# Nanobody substitutions against a bacterial polyketide cyclase

Target, a bacterial polyketide cyclase: MSSEDTRRVVQGFLDEVRSGRDPDAAGRYLAASVAAHQLESENPRTLTRSPANYAEHVREFQRLFGDFTLRVDELLVDGDRAYARWTQFGRHLAEMDGYPPSGAPVALIDSACYRVENGKIVEYWIQADRMGLAPQLRAR

Starting nanobody binder, numbered sequentially: EVQLVESGGGLVQPGRSLTLSCAASGFTFSIYEMGWYRQAPGKQRELVAAIDGSSTAYADSVKGRFTISRDNAKNSIYLQMNSLRPEDTALYYCAAHLGGGPPYYWGQGTQVTVSS

Every structure and effect reported here comes from computational prediction, not measurement.

1. Q: After E33Q+G100W, does the binder hold the target more or less avidly than the reference (the best design so far, initially the starting one)? A: Less avidly, the prediction suggests. In CDR1, Gln33 reduces a salt bridge with target Arg45 to a hydrogen bond. In CDR3, Trp100 lies against target Phe61 and Ala128 but gives up glycine's backbone hydrogen bond to target Gln38. Either loss could outweigh the added packing.

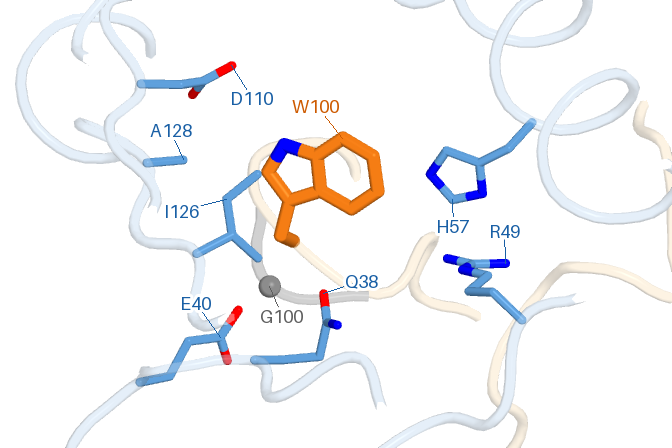
G100W near target Gln38, Ile126 and Ala128, with the old residue gray, the new one orange and target residues blue. The close-ups each come from a single predicted structure, whose polar contacts are dashed; the description keeps to bonds found in a majority of the models.

2. Q: What happens to binding in the G100A+P103F mutant? A: It is predicted to go up, and this mutant becomes the reference. In CDR3, Ala100 keeps the backbone bond to target Gln38 and adds contact with target Ile126. Phe103 retains proline's contacts with target Leu64 and Met96 and also reaches Leu133. Fuller coverage of nonpolar surface probably helps, though either substitution could be responsible.

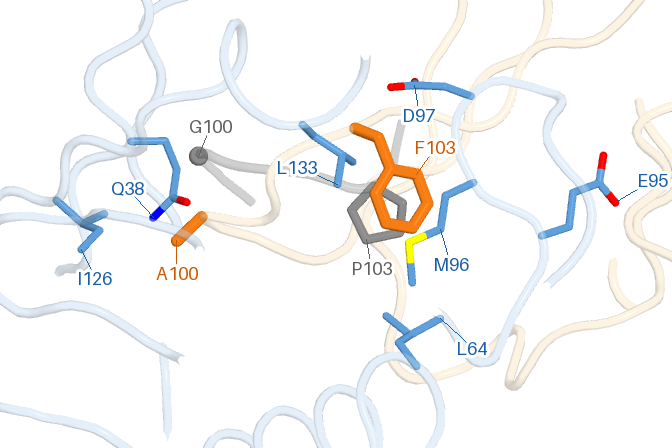
G100A+P103F with target Gln38, Leu64, Met96, Ile126 and Leu133.

3. Q: If E33R+G99M went into the binder, would the complex be more or less stable? A: Far less stable, as modelled. Arg33 replaces the salt bridge to target Arg45 with two neighboring positive charges, a likely penalty. Met99 in CDR3 rests against target Leu47, Arg49 and His57, which glycine only grazes, but its own effect cannot be separated from the charge reversal.

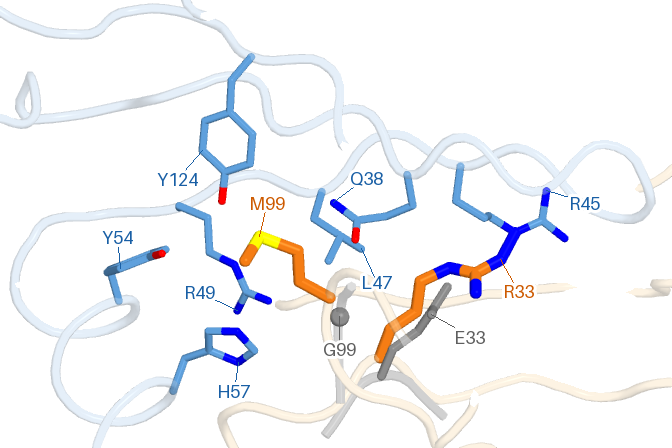
E33R+G99M with target Arg45, Leu47, Arg49 and His57.

4. Q: Estimate whether A100H+Y104I improves, impairs or maintains binding. A: It likely impairs predicted binding. His100 gains aromatic neighbors and a hydrogen bond to target Tyr124 but, like Trp100, loses the backbone bond to target Gln38. Further along CDR3, Ile104 cannot make tyrosine's hydrogen bonds to target Glu40 and Arg45. The new contacts apparently fail to repay these polar losses.

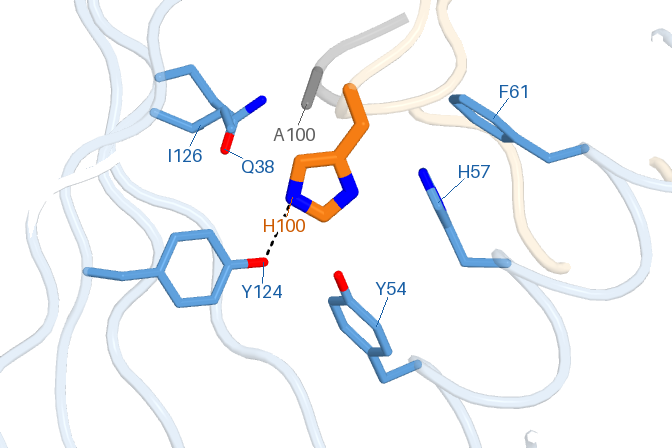
A100H with target Gln38, Tyr54, Phe61, Tyr124 and Ile126.

5. Q: I only have budget for mutants that improve binding. Does Y32R+D52Y qualify? A: It doesn't; predicted binding falls sharply. In the reference, Tyr32 of CDR1 hydrogen-bonds to target Glu60, while Asp52 of CDR2 touches target Leu47 and forms a salt bridge with target Arg49. The mutant cannot be placed reliably on the target, so what replaces these contacts is unknown.

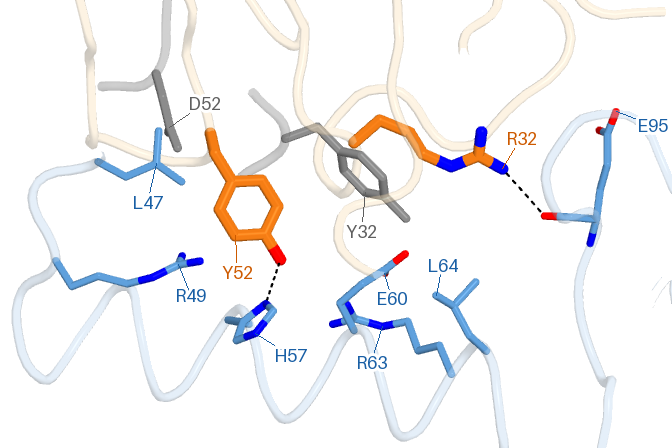
Y32R+D52Y with target Leu47, Arg49 and Glu60.

6. Q: After E33Q+Y105N, does the binder hold the target more or less avidly? A: Much less avidly, by prediction. Gln33 again trades the salt bridge with target Arg45 for a hydrogen bond. The shorter Asn105 in CDR3 loses tyrosine's bond to the backbone of target Glu95 and finds no steady partner. The binder shifts, bringing CDR1 to that glutamate, which suggests the replaced residues help set its orientation.

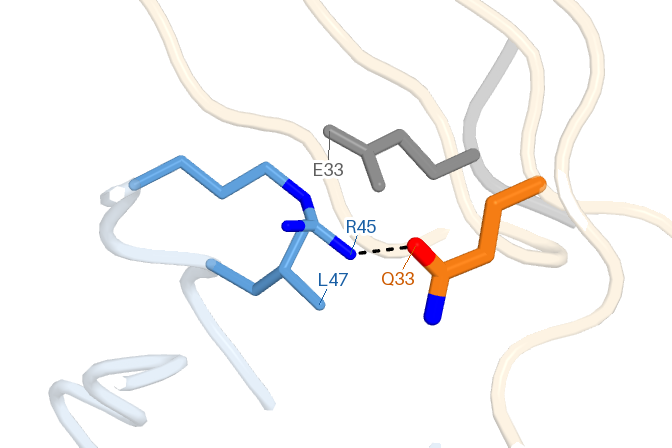
E33Q with target Arg45 and Leu47.

7. Q: What happens to binding in the Y32R+S55T mutant? A: It is expected to drop steeply. Ser55 of CDR2 only skims target residues 46 to 48 in the reference, and the mutant yields no trustworthy structure to compare. Both Arg32 mutants behave this way, hinting that target Glu60 needs tyrosine's ring and hydroxyl more than an opposite charge, although neither isolates Y32R.

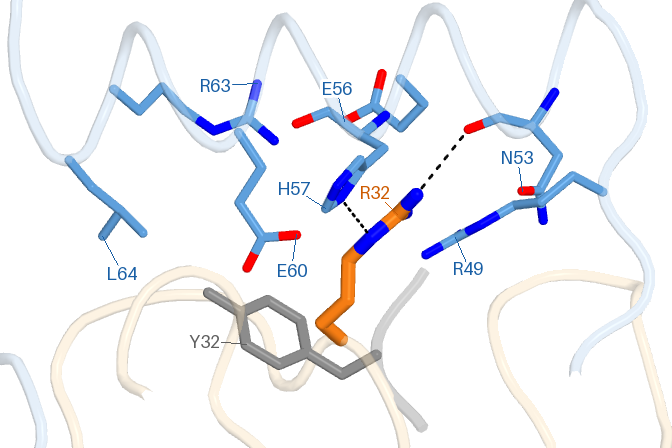
Y32R with target His57, Glu60 and Arg63.

8. Q: If G26K+L98V went into the binder, would the complex be more or less stable? A: Much less stable, according to the prediction. Position 26 in CDR1 makes little contact either way. Leu98 in CDR3 sits against His57, Glu60 and Phe61 on a target helix, whereas Val98 meets target Met96 instead, and binder Ala100 loses its bond to target Gln38. Valine may be too short to seat the loop on that helix.

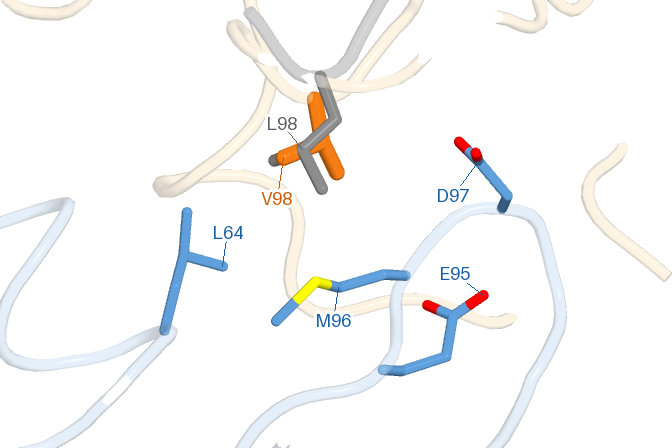
L98V, with the old binder overlaid on the new pose, near target Leu64, Glu95 and Met96.

9. Q: Estimate whether T28P+A100G improves, impairs or maintains binding. A: It likely improves predicted binding, and both substitutions enter the reference. Thr28 in CDR1 hardly reaches target Glu60, while Pro28 fits against target Glu60 and Arg63 and may stiffen the loop. Gly100 gives up target Ile126 but keeps the backbone bond to Gln38, so alanine's methyl group appears dispensable.

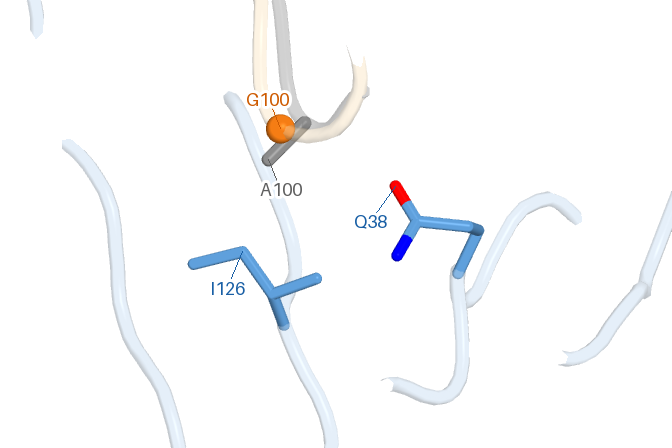
A100G with target Gln38 and Ile126.

10. Q: Only mutants that improve binding fit my budget. Does S55V+Y104R qualify? A: It doesn't; computed binding is about flat, and the reference stands. Val55 stays at the fringe, as serine does. Arg104 replaces tyrosine's hydrogen bonds with a salt bridge to target Glu40, but brings positive charge near target Arg45 and Arg130. Attraction and repulsion may roughly cancel.

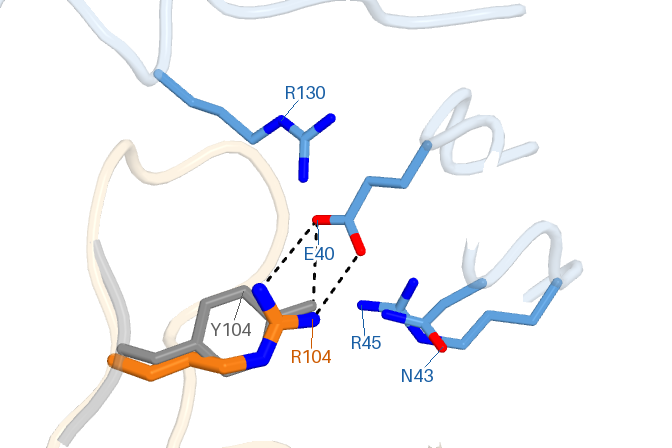
Y104R with target Glu40, Arg45 and Arg130.

11. Q: After Y32N+P102Y, does the binder hold the target more or less avidly? A: Less avidly, it seems from the prediction. Tyr102 in CDR3 keeps proline's contacts with target Leu108 and Leu133, covers more surface and hydrogen-bonds to target Asp110. However, Asn32 and Pro28 lose their grip on target Glu60, and framework Val2 leaves target Glu95. These losses plausibly outweigh the gain.

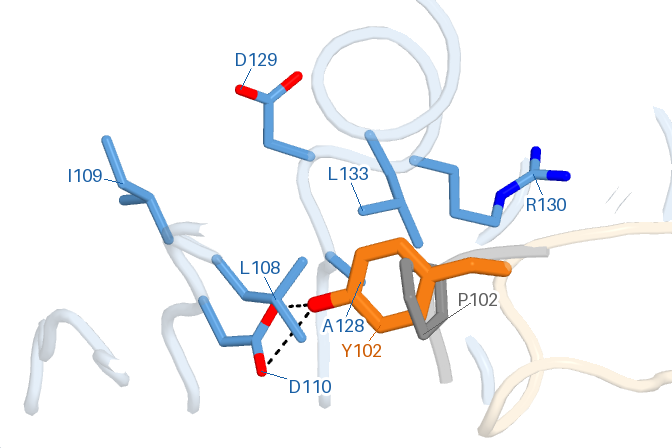
P102Y with target Leu108, Asp110, Arg130 and Leu133.

12. Q: What happens to binding in the E33Y+D52L mutant? A: It is predicted to go down. Tyr33 still lies against target Arg45 and Leu47 and hydrogen-bonds to the arginine, while Leu52 makes only glancing contact. The salt bridges to target Arg45 and Arg49 are both gone, suggesting that this basic strand prefers acidic partners.

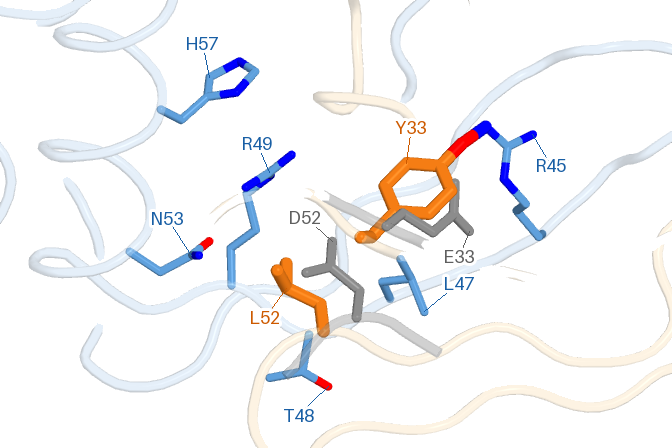
E33Y+D52L with target Arg45, Leu47 and Arg49.

13. Q: If A50M+Y105F went into the binder, would the complex be more or less stable? A: Less stable, as computed. Met50 in CDR2 gains packing against target Arg45, but binder Tyr104 loses its bond to that residue, and framework contacts with target Asn43 thin out. Phe105 lacks the hydroxyl that bonds to the backbone of target Glu95. Crowding by methionine, the missing hydroxyl or both could explain the decline.

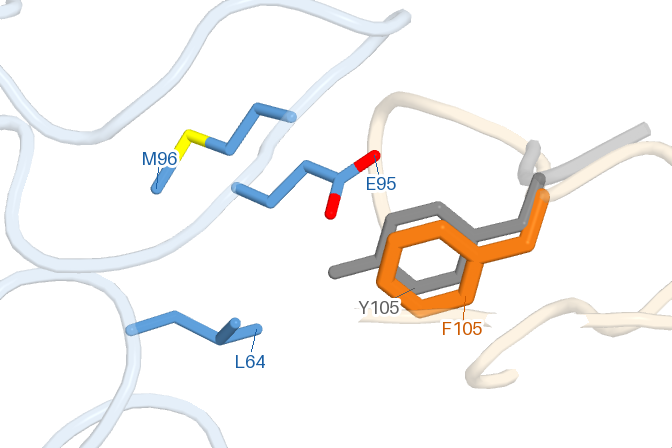
Y105F with target Leu64, Glu95 and Met96.

14. Q: Estimate whether D52Q+L98A improves, impairs or maintains binding. A: It severely impairs modelled binding. Gln52 still touches target Leu47 but loses the salt bridge to Arg49. Ala98 makes a backbone hydrogen bond to target His57, yet leucine's packing along the helix disappears. As with valine, shortening this side chain accompanies a large loss.

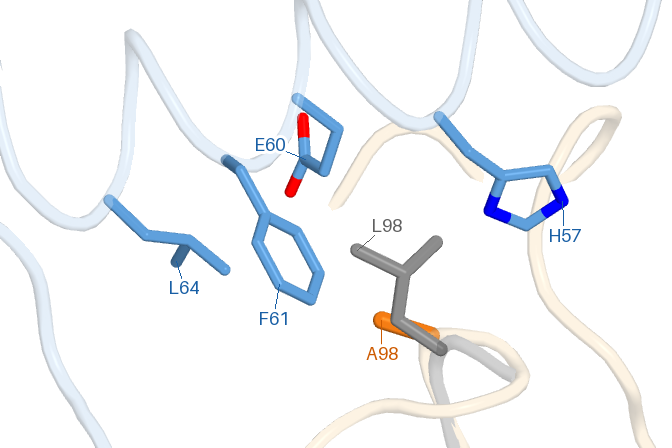
L98A with target His57, Glu60 and Phe61.

15. Q: My budget covers only improved binders. Does Y32F+F103W qualify? A: It doesn't; expected binding goes far down. Phe32 stays against target Glu60 but cannot hydrogen-bond to it. Trp103 adds contacts with target Phe65 and Asp97, while binder Gly100 loses its bond to target Gln38. The absent hydroxyl may matter, or the larger ring may displace CDR3.

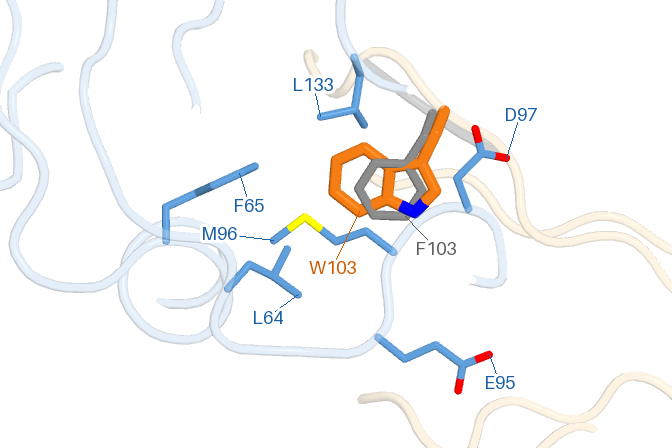
F103W with target Leu64, Phe65, Met96, Asp97 and Leu133.

16. Q: After I31V+G99H, does the binder hold the target more or less avidly? A: More avidly, the prediction suggests, making this the reference. Val31 in CDR1 keeps target Glu56 and Glu60 and adds packing and a backbone bond to His57. Where glycine makes scant contact, His99 nestles against target Ala36, Gln38 and Leu47 and bonds to the Ala36 backbone. Binder Asp52 switches from target Arg49 to Asn53, and binder His97 from target Arg45 to Gln38. Filling this space with a hydrogen-bonding ring plausibly helps, though valine may share the credit.

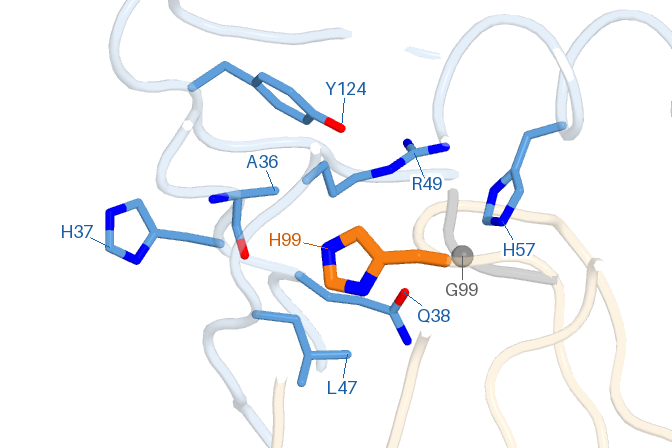
G99H with target Ala36, Gln38 and Leu47.

17. Q: What happens to binding in the H99G+P102L mutant? A: Predicted binding goes down. Gly99 forfeits histidine's packing and its bond to target Ala36, and binder Asp52 and His97 return to their earlier partners. Leu102 keeps target Leu108 but exchanges Leu133 for Ala128. This supports a role for His99 without isolating it.

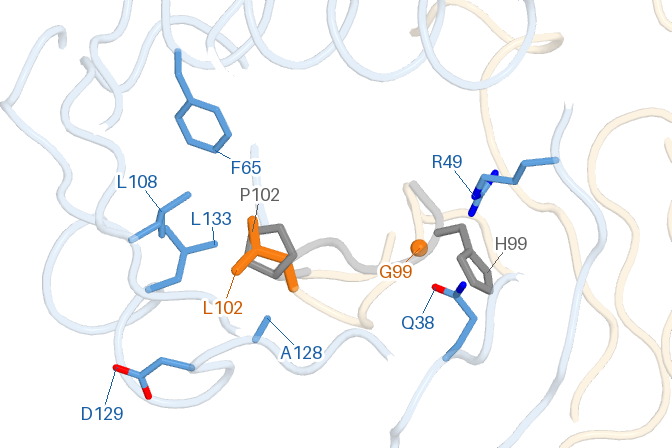
H99G+P102L with target Gln38, Arg49, Leu108, Ala128 and Leu133.

The best design overall is mutant 16, which carries T28P+I31V+G99H+P103F relative to the start. Its interface is confidently modelled, and its predicted binding is far better than the starting design's.

Its sequence is: EVQLVESGGGLVQPGRSLTLSCAASGFPFSVYEMGWYRQAPGKQRELVAAIDGSSTAYADSVKGRFTISRDNAKNSIYLQMNSLRPEDTALYYCAAHLHGGPFYYWGQGTQVTVSS

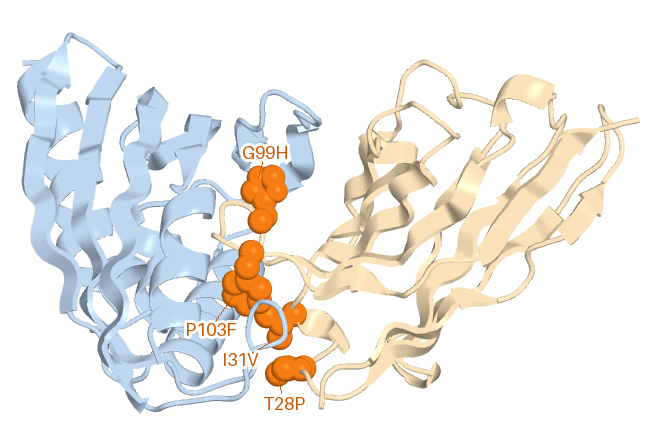
The final complex, with the target pale blue, the binder pale orange and side chains that differ from the start as orange spheres.

What does this target want from a binder? The substitutions come in pairs, so single-position preferences are inferences. Along the target helix bearing His57 and Glu60, the predictions favor compact Pro28 and Val31, a tyrosine at 32 and a full-length leucine at 98. They favor Phe103 on the nonpolar patch of target Leu64, Met96 and Leu133, with Pro102 alongside.

On the polar side, they favor an acidic residue at binder position 33 facing target Arg45, histidine at 99 beside target Ala36, and glycine or alanine at 100 to preserve the backbone bond to target Gln38. Binder Asp52 is worth keeping, although its salt bridge is not essential. So are Tyr105, whose hydroxyl reaches target Glu95, and a residue at 104 that can bond to target Glu40, whether tyrosine or arginine.

The predictions argue against neutralizing or reversing the charge at 33, shortening 98, putting a ring at 100 or removing the hydroxyls at 32 and 105. Larger side chains that add contact are generally a poor trade when these anchoring bonds are lost with them.